The target is a PqqD family protein from Lysobacter daejeonensis.

Target sequence: MASNAHLSPDVRMQVTGTESVLLDLRSERYFGLNAVGTRVWQLLTANPSLQAAHQAVLQEYEVGADQLAQDMLTLVAQLAEAGLLTLDA

Starting nanobody, numbered sequentially like the target: EVQLVESGGGLVQPGGSLRLSCAASGRTSRIHKMGWFRQAPGKGRELVASISWRDGSTYYPDSVEGRFTISRDNAKRMVYLQMNSLRAEDTAVYYCAALGDRKGFLYIIYWGQGTQVTVSS

Folding the sequences together gives this model.
Amino acid sequence: MASNAHLSPDVRMQVTGTESVLLDLRSERYFGLNAVGTRVWQLLTANPSLQAAHQAVLQEYEVGADQLAQDMLTLVAQLAEAGLLTLDA
Amino acid sequence: EVQLVESGGGLVQPGGSLRLSCAASGRTSRIHKMGWFRQAPGKGRELVASISWRDGSTYYPDSVEGRFTISRDNAKRMVYLQMNSLRAEDTAVYYCAALGDRKGFLYIIYWGQGTQVTVSS
Repeated sequence: MASNAHLSPDVRMQVTGTESVLLDLRSERYFGLNAVGTRVWQLLTANPSLQAAHQAVLQEYEVGADQLAQDMLTLVAQLAEAGLLTLDA
Repeated sequence: EVQLVESGGGLVQPGGSLRLSCAASGRTSRIHKMGWFRQAPGKGRELVASISWRDGSTYYPDSVEGRFTISRDNAKRMVYLQMNSLRAEDTAVYYCAALGDRKGFLYIIYWGQGTQVTVSS
């Protein structure tokens, strides 16, 4: 959680209740996010710190800190592999 | 692994109604949610209705709230979009979509081929 995630400026989000759909304008691919994934994306839009996003979600949801960190790292890896964000080392 | 086929599009007058149908086949047991998107010329696809496969809860954006109704028939593996009080700005290609095969927080989206809806005098 010490990394920063820099969201692609070419991604558009439509929020759909608590979930969302992302459109990558460069690849024209669509991706769906559940409620927690949507909140993580929104937090990273304002602040690229994964640690800050992790702390914010912990305050908003009743989840275990370690499980949340694992799930967030998995999401970020998936989004990075898809080209929707880049990670600092 | 999921195939979607839309039908029911066509030409309709403003104020009219139209019902779209979507037949799902393949590995439908993995579907989490189904929805309808539309795409006007020169624009990206926007969600206009969705329904949870598990509990039937629905979502509509403000632009169609009160006019569009999504429903499902699990026995027939069908999803429907009832569109009432249609307006010229509803003209678009309508796509059925299935959200499934989730890994963590991310869904894979499957698309149909689209069906044209034209609202014109």

All structures and binding outcomes here were predicted by computer, and none was measured.

The first mutant was F105R, in the binder's CDR3 loop. Phe105 had lain against the target's Asn34, Val36, Gly37, Asp71, Met72 and Leu75. The change was predicted to weaken binding, so the starting sequence remained the working design. Arginine formed a salt bridge with Asp71 but left Val36, Gly37 and Met72, and the binder's Tyr107 lost its hydrogen bond to the target's Glu19. A charge may be costly to bury on this largely nonpolar patch.

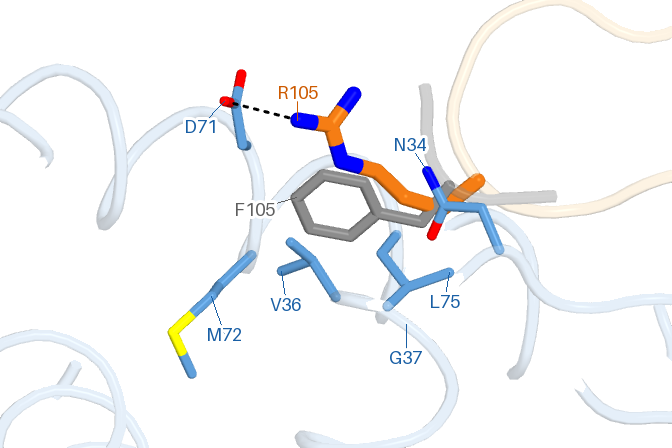
F105R near the target's Asn34, Asp71 and Leu75, with the old side chain gray, the new one orange and target residues blue. Each close-up shows one of several predicted models, with close polar atoms joined by dashes; the discussion ignores those that don't recur across predictions.

F105M+L106H replaced the same phenylalanine along with Leu106, which had touched the target's Phe31 and Gln78. Computed binding went down. Methionine covered much the same patch as the ring, while histidine hydrogen-bonded to Gln78 and lost Phe31. Either change could have been responsible.

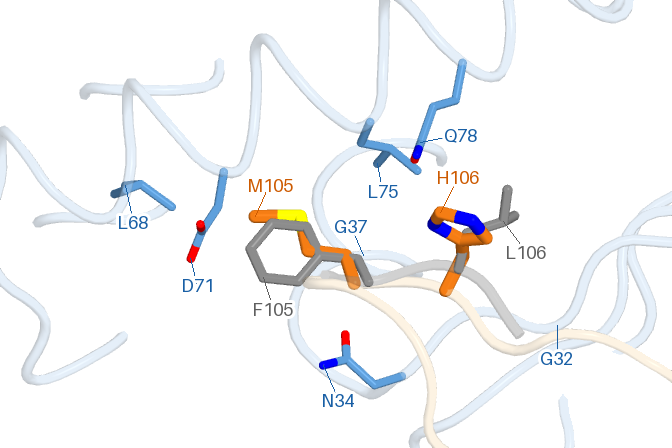
F105M+L106H beside the target's Asn34, Asp71, Leu75 and Gln78.

L106V shortened the side chain facing the target's Phe31 and Gln78. Predicted affinity was about the same, and leucine was retained. Valine touched only Gln78, suggesting that a small aliphatic residue could give up the Phe31 contact at little cost.

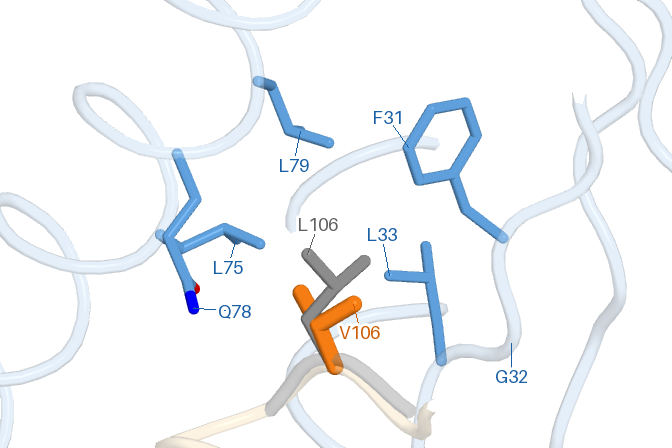
L106V with the target's Phe31, Leu33, Gln78 and Leu79.

Y59L+L106F+Y107V combined another Leu106 substitution with changes to two tyrosines. Tyr59, in CDR2, had rested on the target's Thr16 and Gly17, and Tyr107 had contacted its Glu19 and Gly32 through Asn34. This mutant was predicted to bind more weakly. Phe106 gained the target's Leu33 and Leu79, but Leu59 only grazed Val15, and Val107 lost Glu19 while keeping a backbone hydrogen bond to Gly32. The losses may have outweighed the added packing.

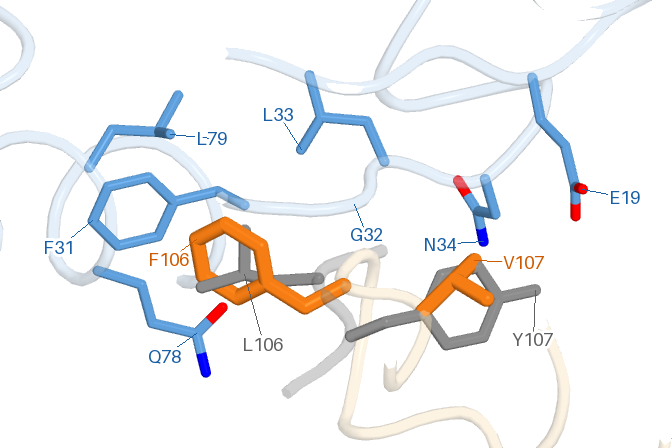
L106F+Y107V among the target's Glu19, Phe31, Leu33, Gln78 and Leu79.

L106Y, on its own, put a ring bearing a hydroxyl where leucine had met the target's Phe31 and Gln78. Predicted affinity was lower. Tyrosine lost Phe31 and merely brushed Gly32, Leu33 and Gln78, so its length and polar tip probably suited this site poorly.

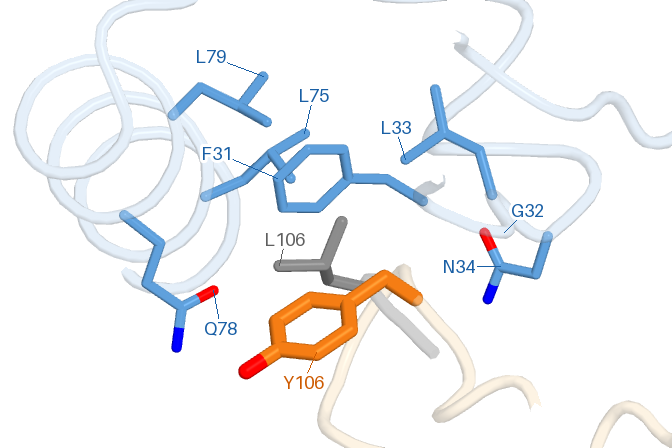
L106Y near the target's Phe31, Leu33 and Gln78.

K103G+F105G removed two CDR3 side chains. Lys103 had made only glancing contact with the target's Gln78, whereas Phe105 had covered the patch around its Gly37 and Leu75. Computed binding rose sharply, and this mutant became the working design. Gly103 made no lasting contact, and Gly105 kept only the backbone hydrogen bond to the target's Asn34. The binder's Leu106 now also reached Leu33 and Leu79, and its Tyr107 no longer contacted Glu19. The glycines may have let the loop settle more comfortably, but the lost contacts do not explain the gain, and neither change was tested alone.

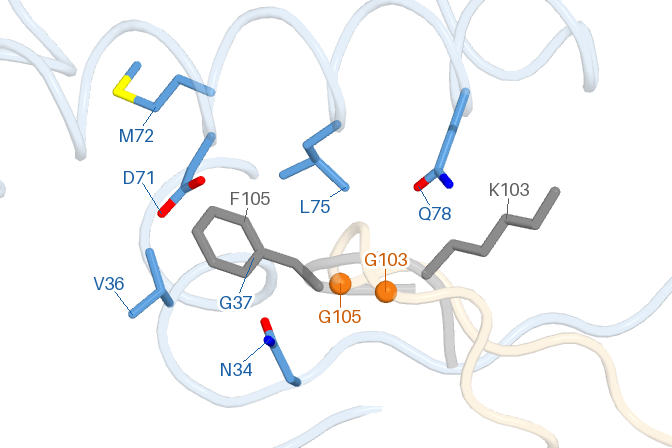
K103G+F105G with the target's Asn34, Gly37, Leu75 and Gln78.

G104Y+G105A+L106R altered consecutive residues of that loop. Gly104 had skimmed the target helix carrying Asp71, Thr74, Leu75 and Gln78, Gly105 had bonded to Asn34, and Leu106 had sat among Phe31, Leu33, Gln78 and Leu79. Predicted affinity fell steeply. No reliable binding arrangement emerged, so crowding of the loop and a charge among nonpolar residues are only possible explanations.

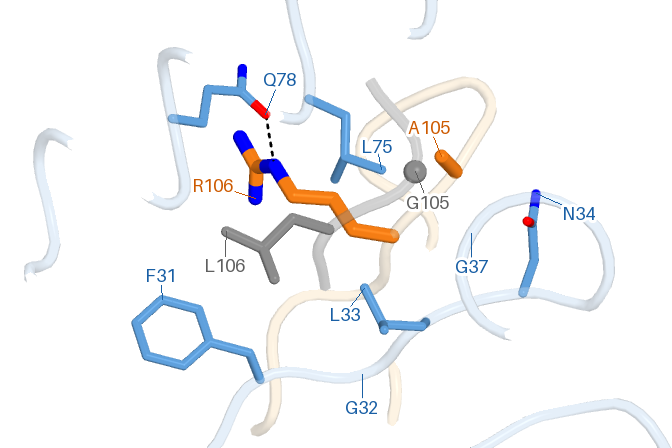
G105A+L106R beside the target's Phe31, Leu33, Asn34 and Gln78.

G104P+L106R+I109F changed the same Gly104 and Leu106, together with Ile109, which had packed against the target's Tyr30 and Phe31. It was predicted to weaken binding greatly, and the nanobody's placement was again uncertain. Arg106 was shared with the previous mutant, but proline could also have restricted a backbone that needed glycine's freedom.

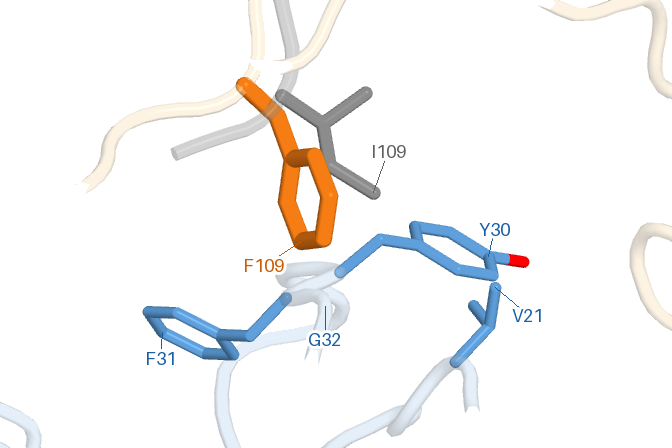
I109F, laid onto the earlier design's pose, with the target's Val21, Tyr30 and Phe31.

H32R+K33Y changed two CDR1 residues that had engaged the target's Glu19, histidine through a hydrogen bond and lysine through a salt bridge. Computed binding went down a long way. Tyr33 hydrogen-bonded to Glu19, but Arg32 found no stable partner. The missing salt bridge was a plausible cause, since a positive charge moved one position along did not restore it.

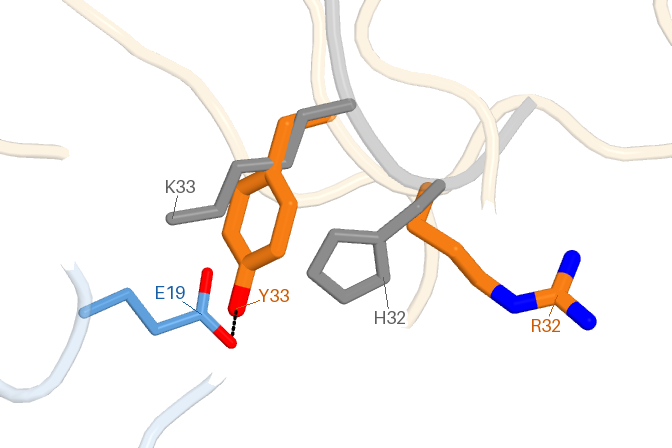
H32R+K33Y at the target's Glu19.

L106Y+I109D replaced the two aliphatic residues that had shared the target's Phe31. The mutant was predicted to bind far more weakly, and its position on the target could not be established. Tyr106 had already been unfavorable in the starting design, and aspartate probably added the cost of taking a charge out of water beside aromatic rings.

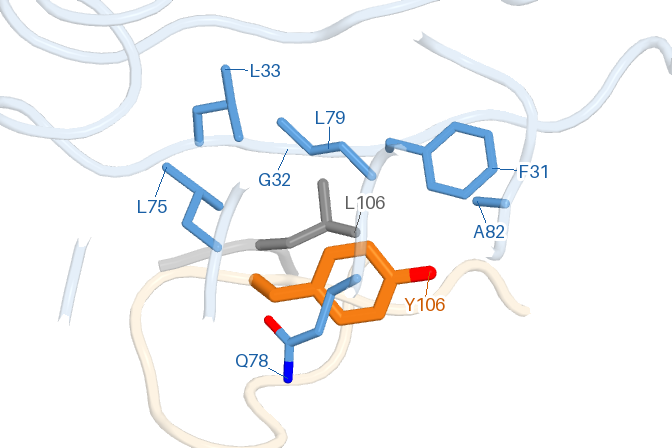
L106Y near the target's Phe31, Leu33, Gln78 and Leu79.

I109P changed only the isoleucine lying against the target's Tyr30 and Phe31. Predicted affinity was much lower. Proline kept Tyr30 but lost Phe31, and the binder's Tyr59 slipped off the target's Gly17. Proline has a constrained backbone and no amide hydrogen, so it may have distorted this stretch of CDR3 as well as shrinking the contact.

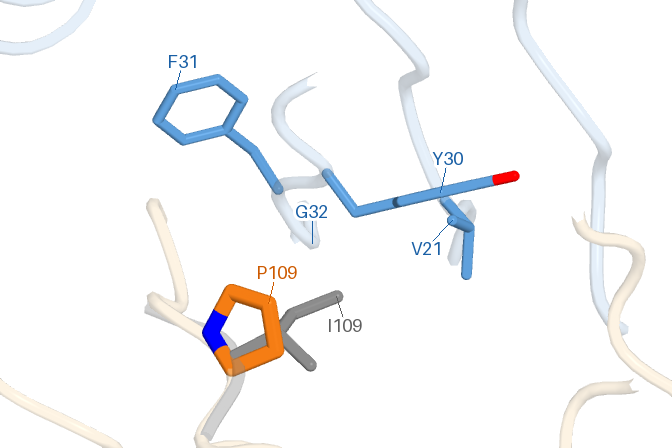
I109P with the target's Val21, Tyr30 and Phe31.

L106Y+Y107D+I109T changed the binder residues that had run along the target from Tyr30 to Asn34. Computed binding dropped heavily, with no dependable model of the complex. Every substitution added polarity opposite a mostly hydrophobic strand, a likely problem that could not be assigned to one position.

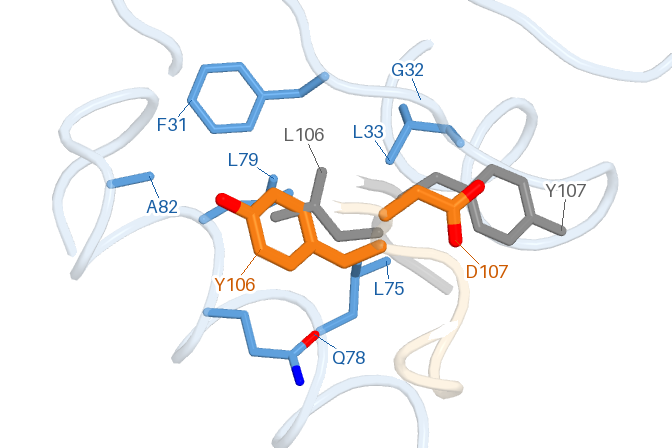
L106Y+Y107D near the target's Phe31, Gly32, Leu33 and Gln78.

Y59H+I109V put smaller residues where Tyr59 had met the target's Thr16 and Gly17, and where Ile109 had met its Tyr30 and Phe31. The pair was predicted to weaken binding. Histidine kept Thr16 and hydrogen-bonded to the Gly17 backbone, and valine still touched both aromatic rings. Less snug packing was possible, but the contacts offered no clear explanation.

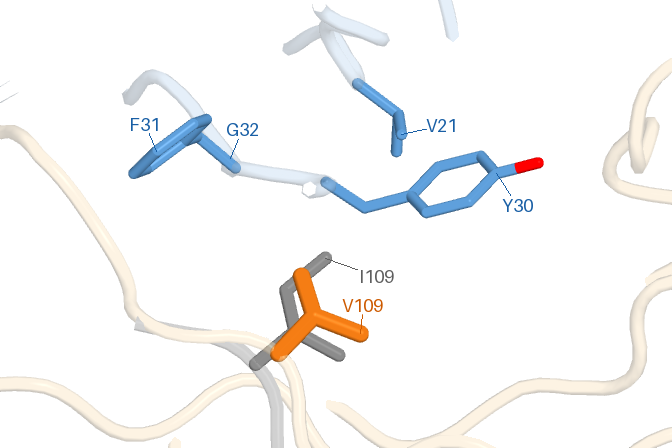
I109V against the target's Tyr30 and Phe31.

Y107L replaced the tyrosine that had lain along the target's Gly32, Leu33 and Asn34. Predicted affinity was higher, and the change entered the working design. Leucine kept the backbone hydrogen bond to Gly32 and packed against Gly32 and Leu33, while the binder's Leu106 gained a backbone hydrogen bond to the target's Gln78. With the tyrosine hydroxyl no longer bonded to Glu19, a more compact hydrophobic side chain probably fitted better.

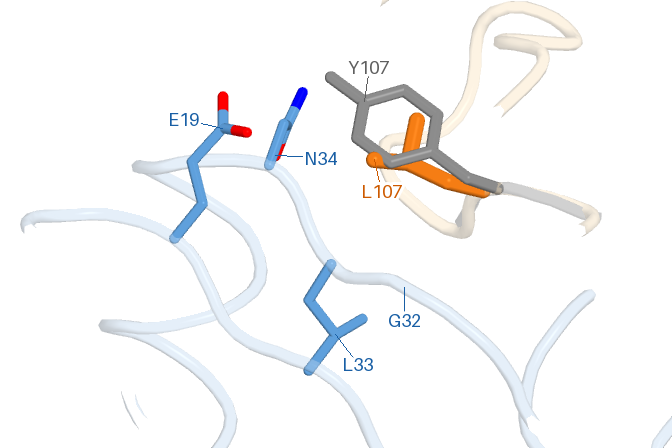
Y107L with the target's Glu19, Gly32, Leu33 and Asn34.

Y59S+G104Y+I109F removed the ring on the target's Thr16 and Gly17 and added rings at Gly104, beside its Asp71 to Gln78 helix, and at Ile109, on its Tyr30 and Phe31. Computed binding fell markedly. Tyr104 packed onto the helix and Phe109 also reached the target's Val21, but Ser59 lost contact. In the binder's framework, Phe37 left Val21, and Leu47 left Gln14 and Thr16. Added bulk on one side and lost support on the other may have tilted the nanobody.

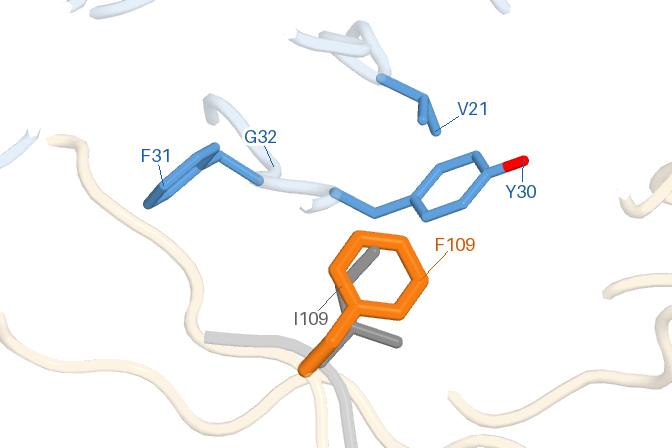
I109F among the target's Val21, Tyr30 and Phe31.

R54S+L99F+R102A changed residues that had made little contact. Arg54, in CDR2, had no regular partner, while in CDR3 Leu99 had grazed the target's Gly32 and Arg102 its Gln78. This mutant was predicted to bind more tightly and became the working design. Phe99 packed against the target's Val21 and Gly32, and Ala102 made a backbone hydrogen bond to Gln78. Ser54 stayed unengaged, and the binder's Leu106 lost its Gln78 hydrogen bond and its Leu79 contact. The ring may have filled space above Gly32, which has no side chain, though removing the arginines could also have helped.

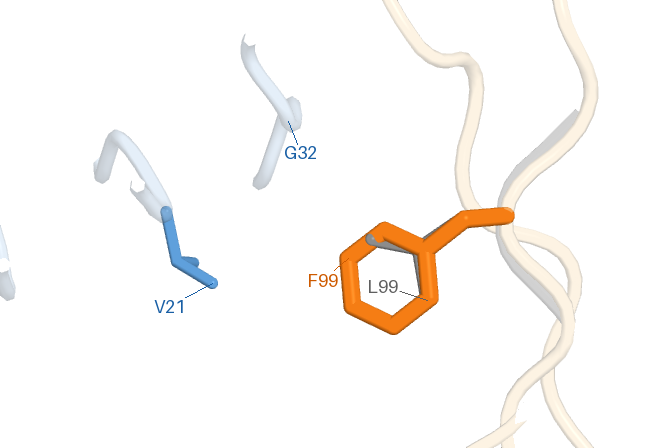
L99F beside the target's Val21 and Gly32.

Y59Q+G104R+L107Y changed the tyrosine on the target's Thr16 and Gly17, the glycine beside its Asp71, and the leucine along its Gly32 to Asn34. Predicted affinity was far lower. Yet Gln59 hydrogen-bonded to the Gly17 backbone, Arg104 formed a salt bridge with Asp71, and Tyr107 hydrogen-bonded to Glu19. These bonds may not have repaid the cost of displacing water, giving up glycine and undoing Y107L.

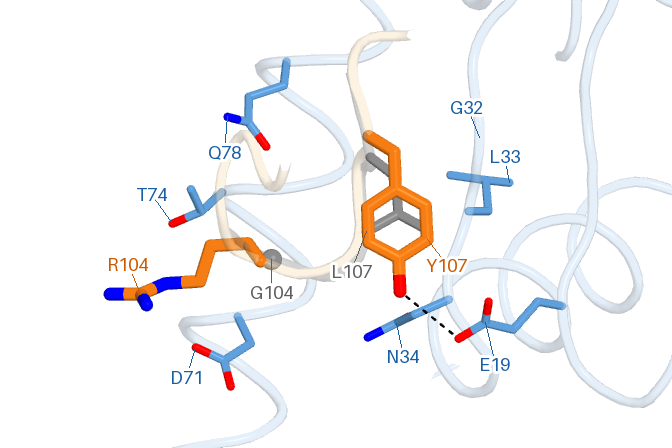
G104R+L107Y with the target's Glu19, Gly32, Asn34 and Asp71.

H32Y exchanged the CDR1 histidine that had packed against and hydrogen-bonded to the target's Glu19. Computed binding was essentially unchanged, and histidine stayed. Tyrosine made the same contacts, suggesting that either polar ring could serve.

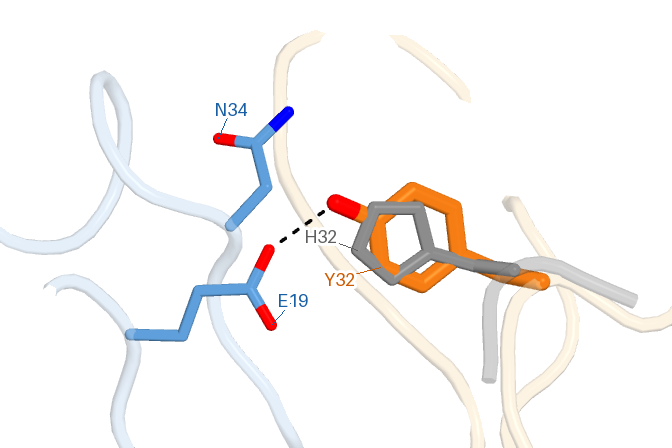
H32Y near the target's Glu19 and Asn34.

The best design overall carried R54S+L99F+R102A+K103G+F105G+Y107L. It had a confidently modelled interface and was predicted to bind far more tightly than the starting nanobody.

Final sequence: EVQLVESGGGLVQPGGSLRLSCAASGRTSRIHKMGWFRQAPGKGRELVASISWSDGSTYYPDSVEGRFTISRDNAKRMVYLQMNSLRAEDTAVYYCAAFGDAGGGLLIIYWGQGTQVTVSS

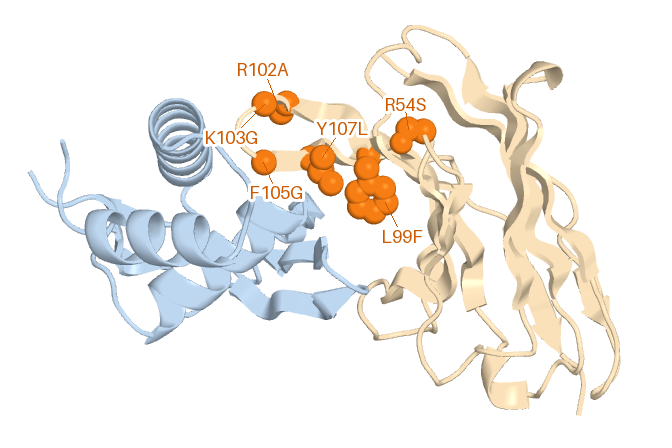
The final complex, with the target pale blue, the binder pale orange and side chains that differ from the start as orange spheres.

The predictions favored a binder whose CDR3 followed the target from Tyr30 to Asn34, with backbone hydrogen bonds from binder positions 105 and 107 to Asn34 and Gly32. Aliphatic side chains suited this stretch, namely Leu106, Leu107 and Ile109, with Phe99 covering the target's Val21 and Gly32. Beside the target helix carrying Asp71 and Gln78, the favored loop had alanine at 102 and glycines at 103 to 105, although several of these choices were tested only in combination.

Elsewhere, the best-ranked designs offered the target's Glu19 a positive Lys33 and a polar ring at 32, and kept Tyr59 on its Thr16 and Gly17. The framework's Phe37, Arg45, Leu47 and Trp111, never varied, supplied contacts with the target's Gln14, Thr16, Val21 and Tyr30. The predictions argued against tyrosine at 106 and proline at 109 and, less directly, against replacing Gly104 or placing charges at 106, 107 or 109. Neither mutant that gained a salt bridge to the target's Asp71 improved predicted binding, so added contacts alone were a poor guide.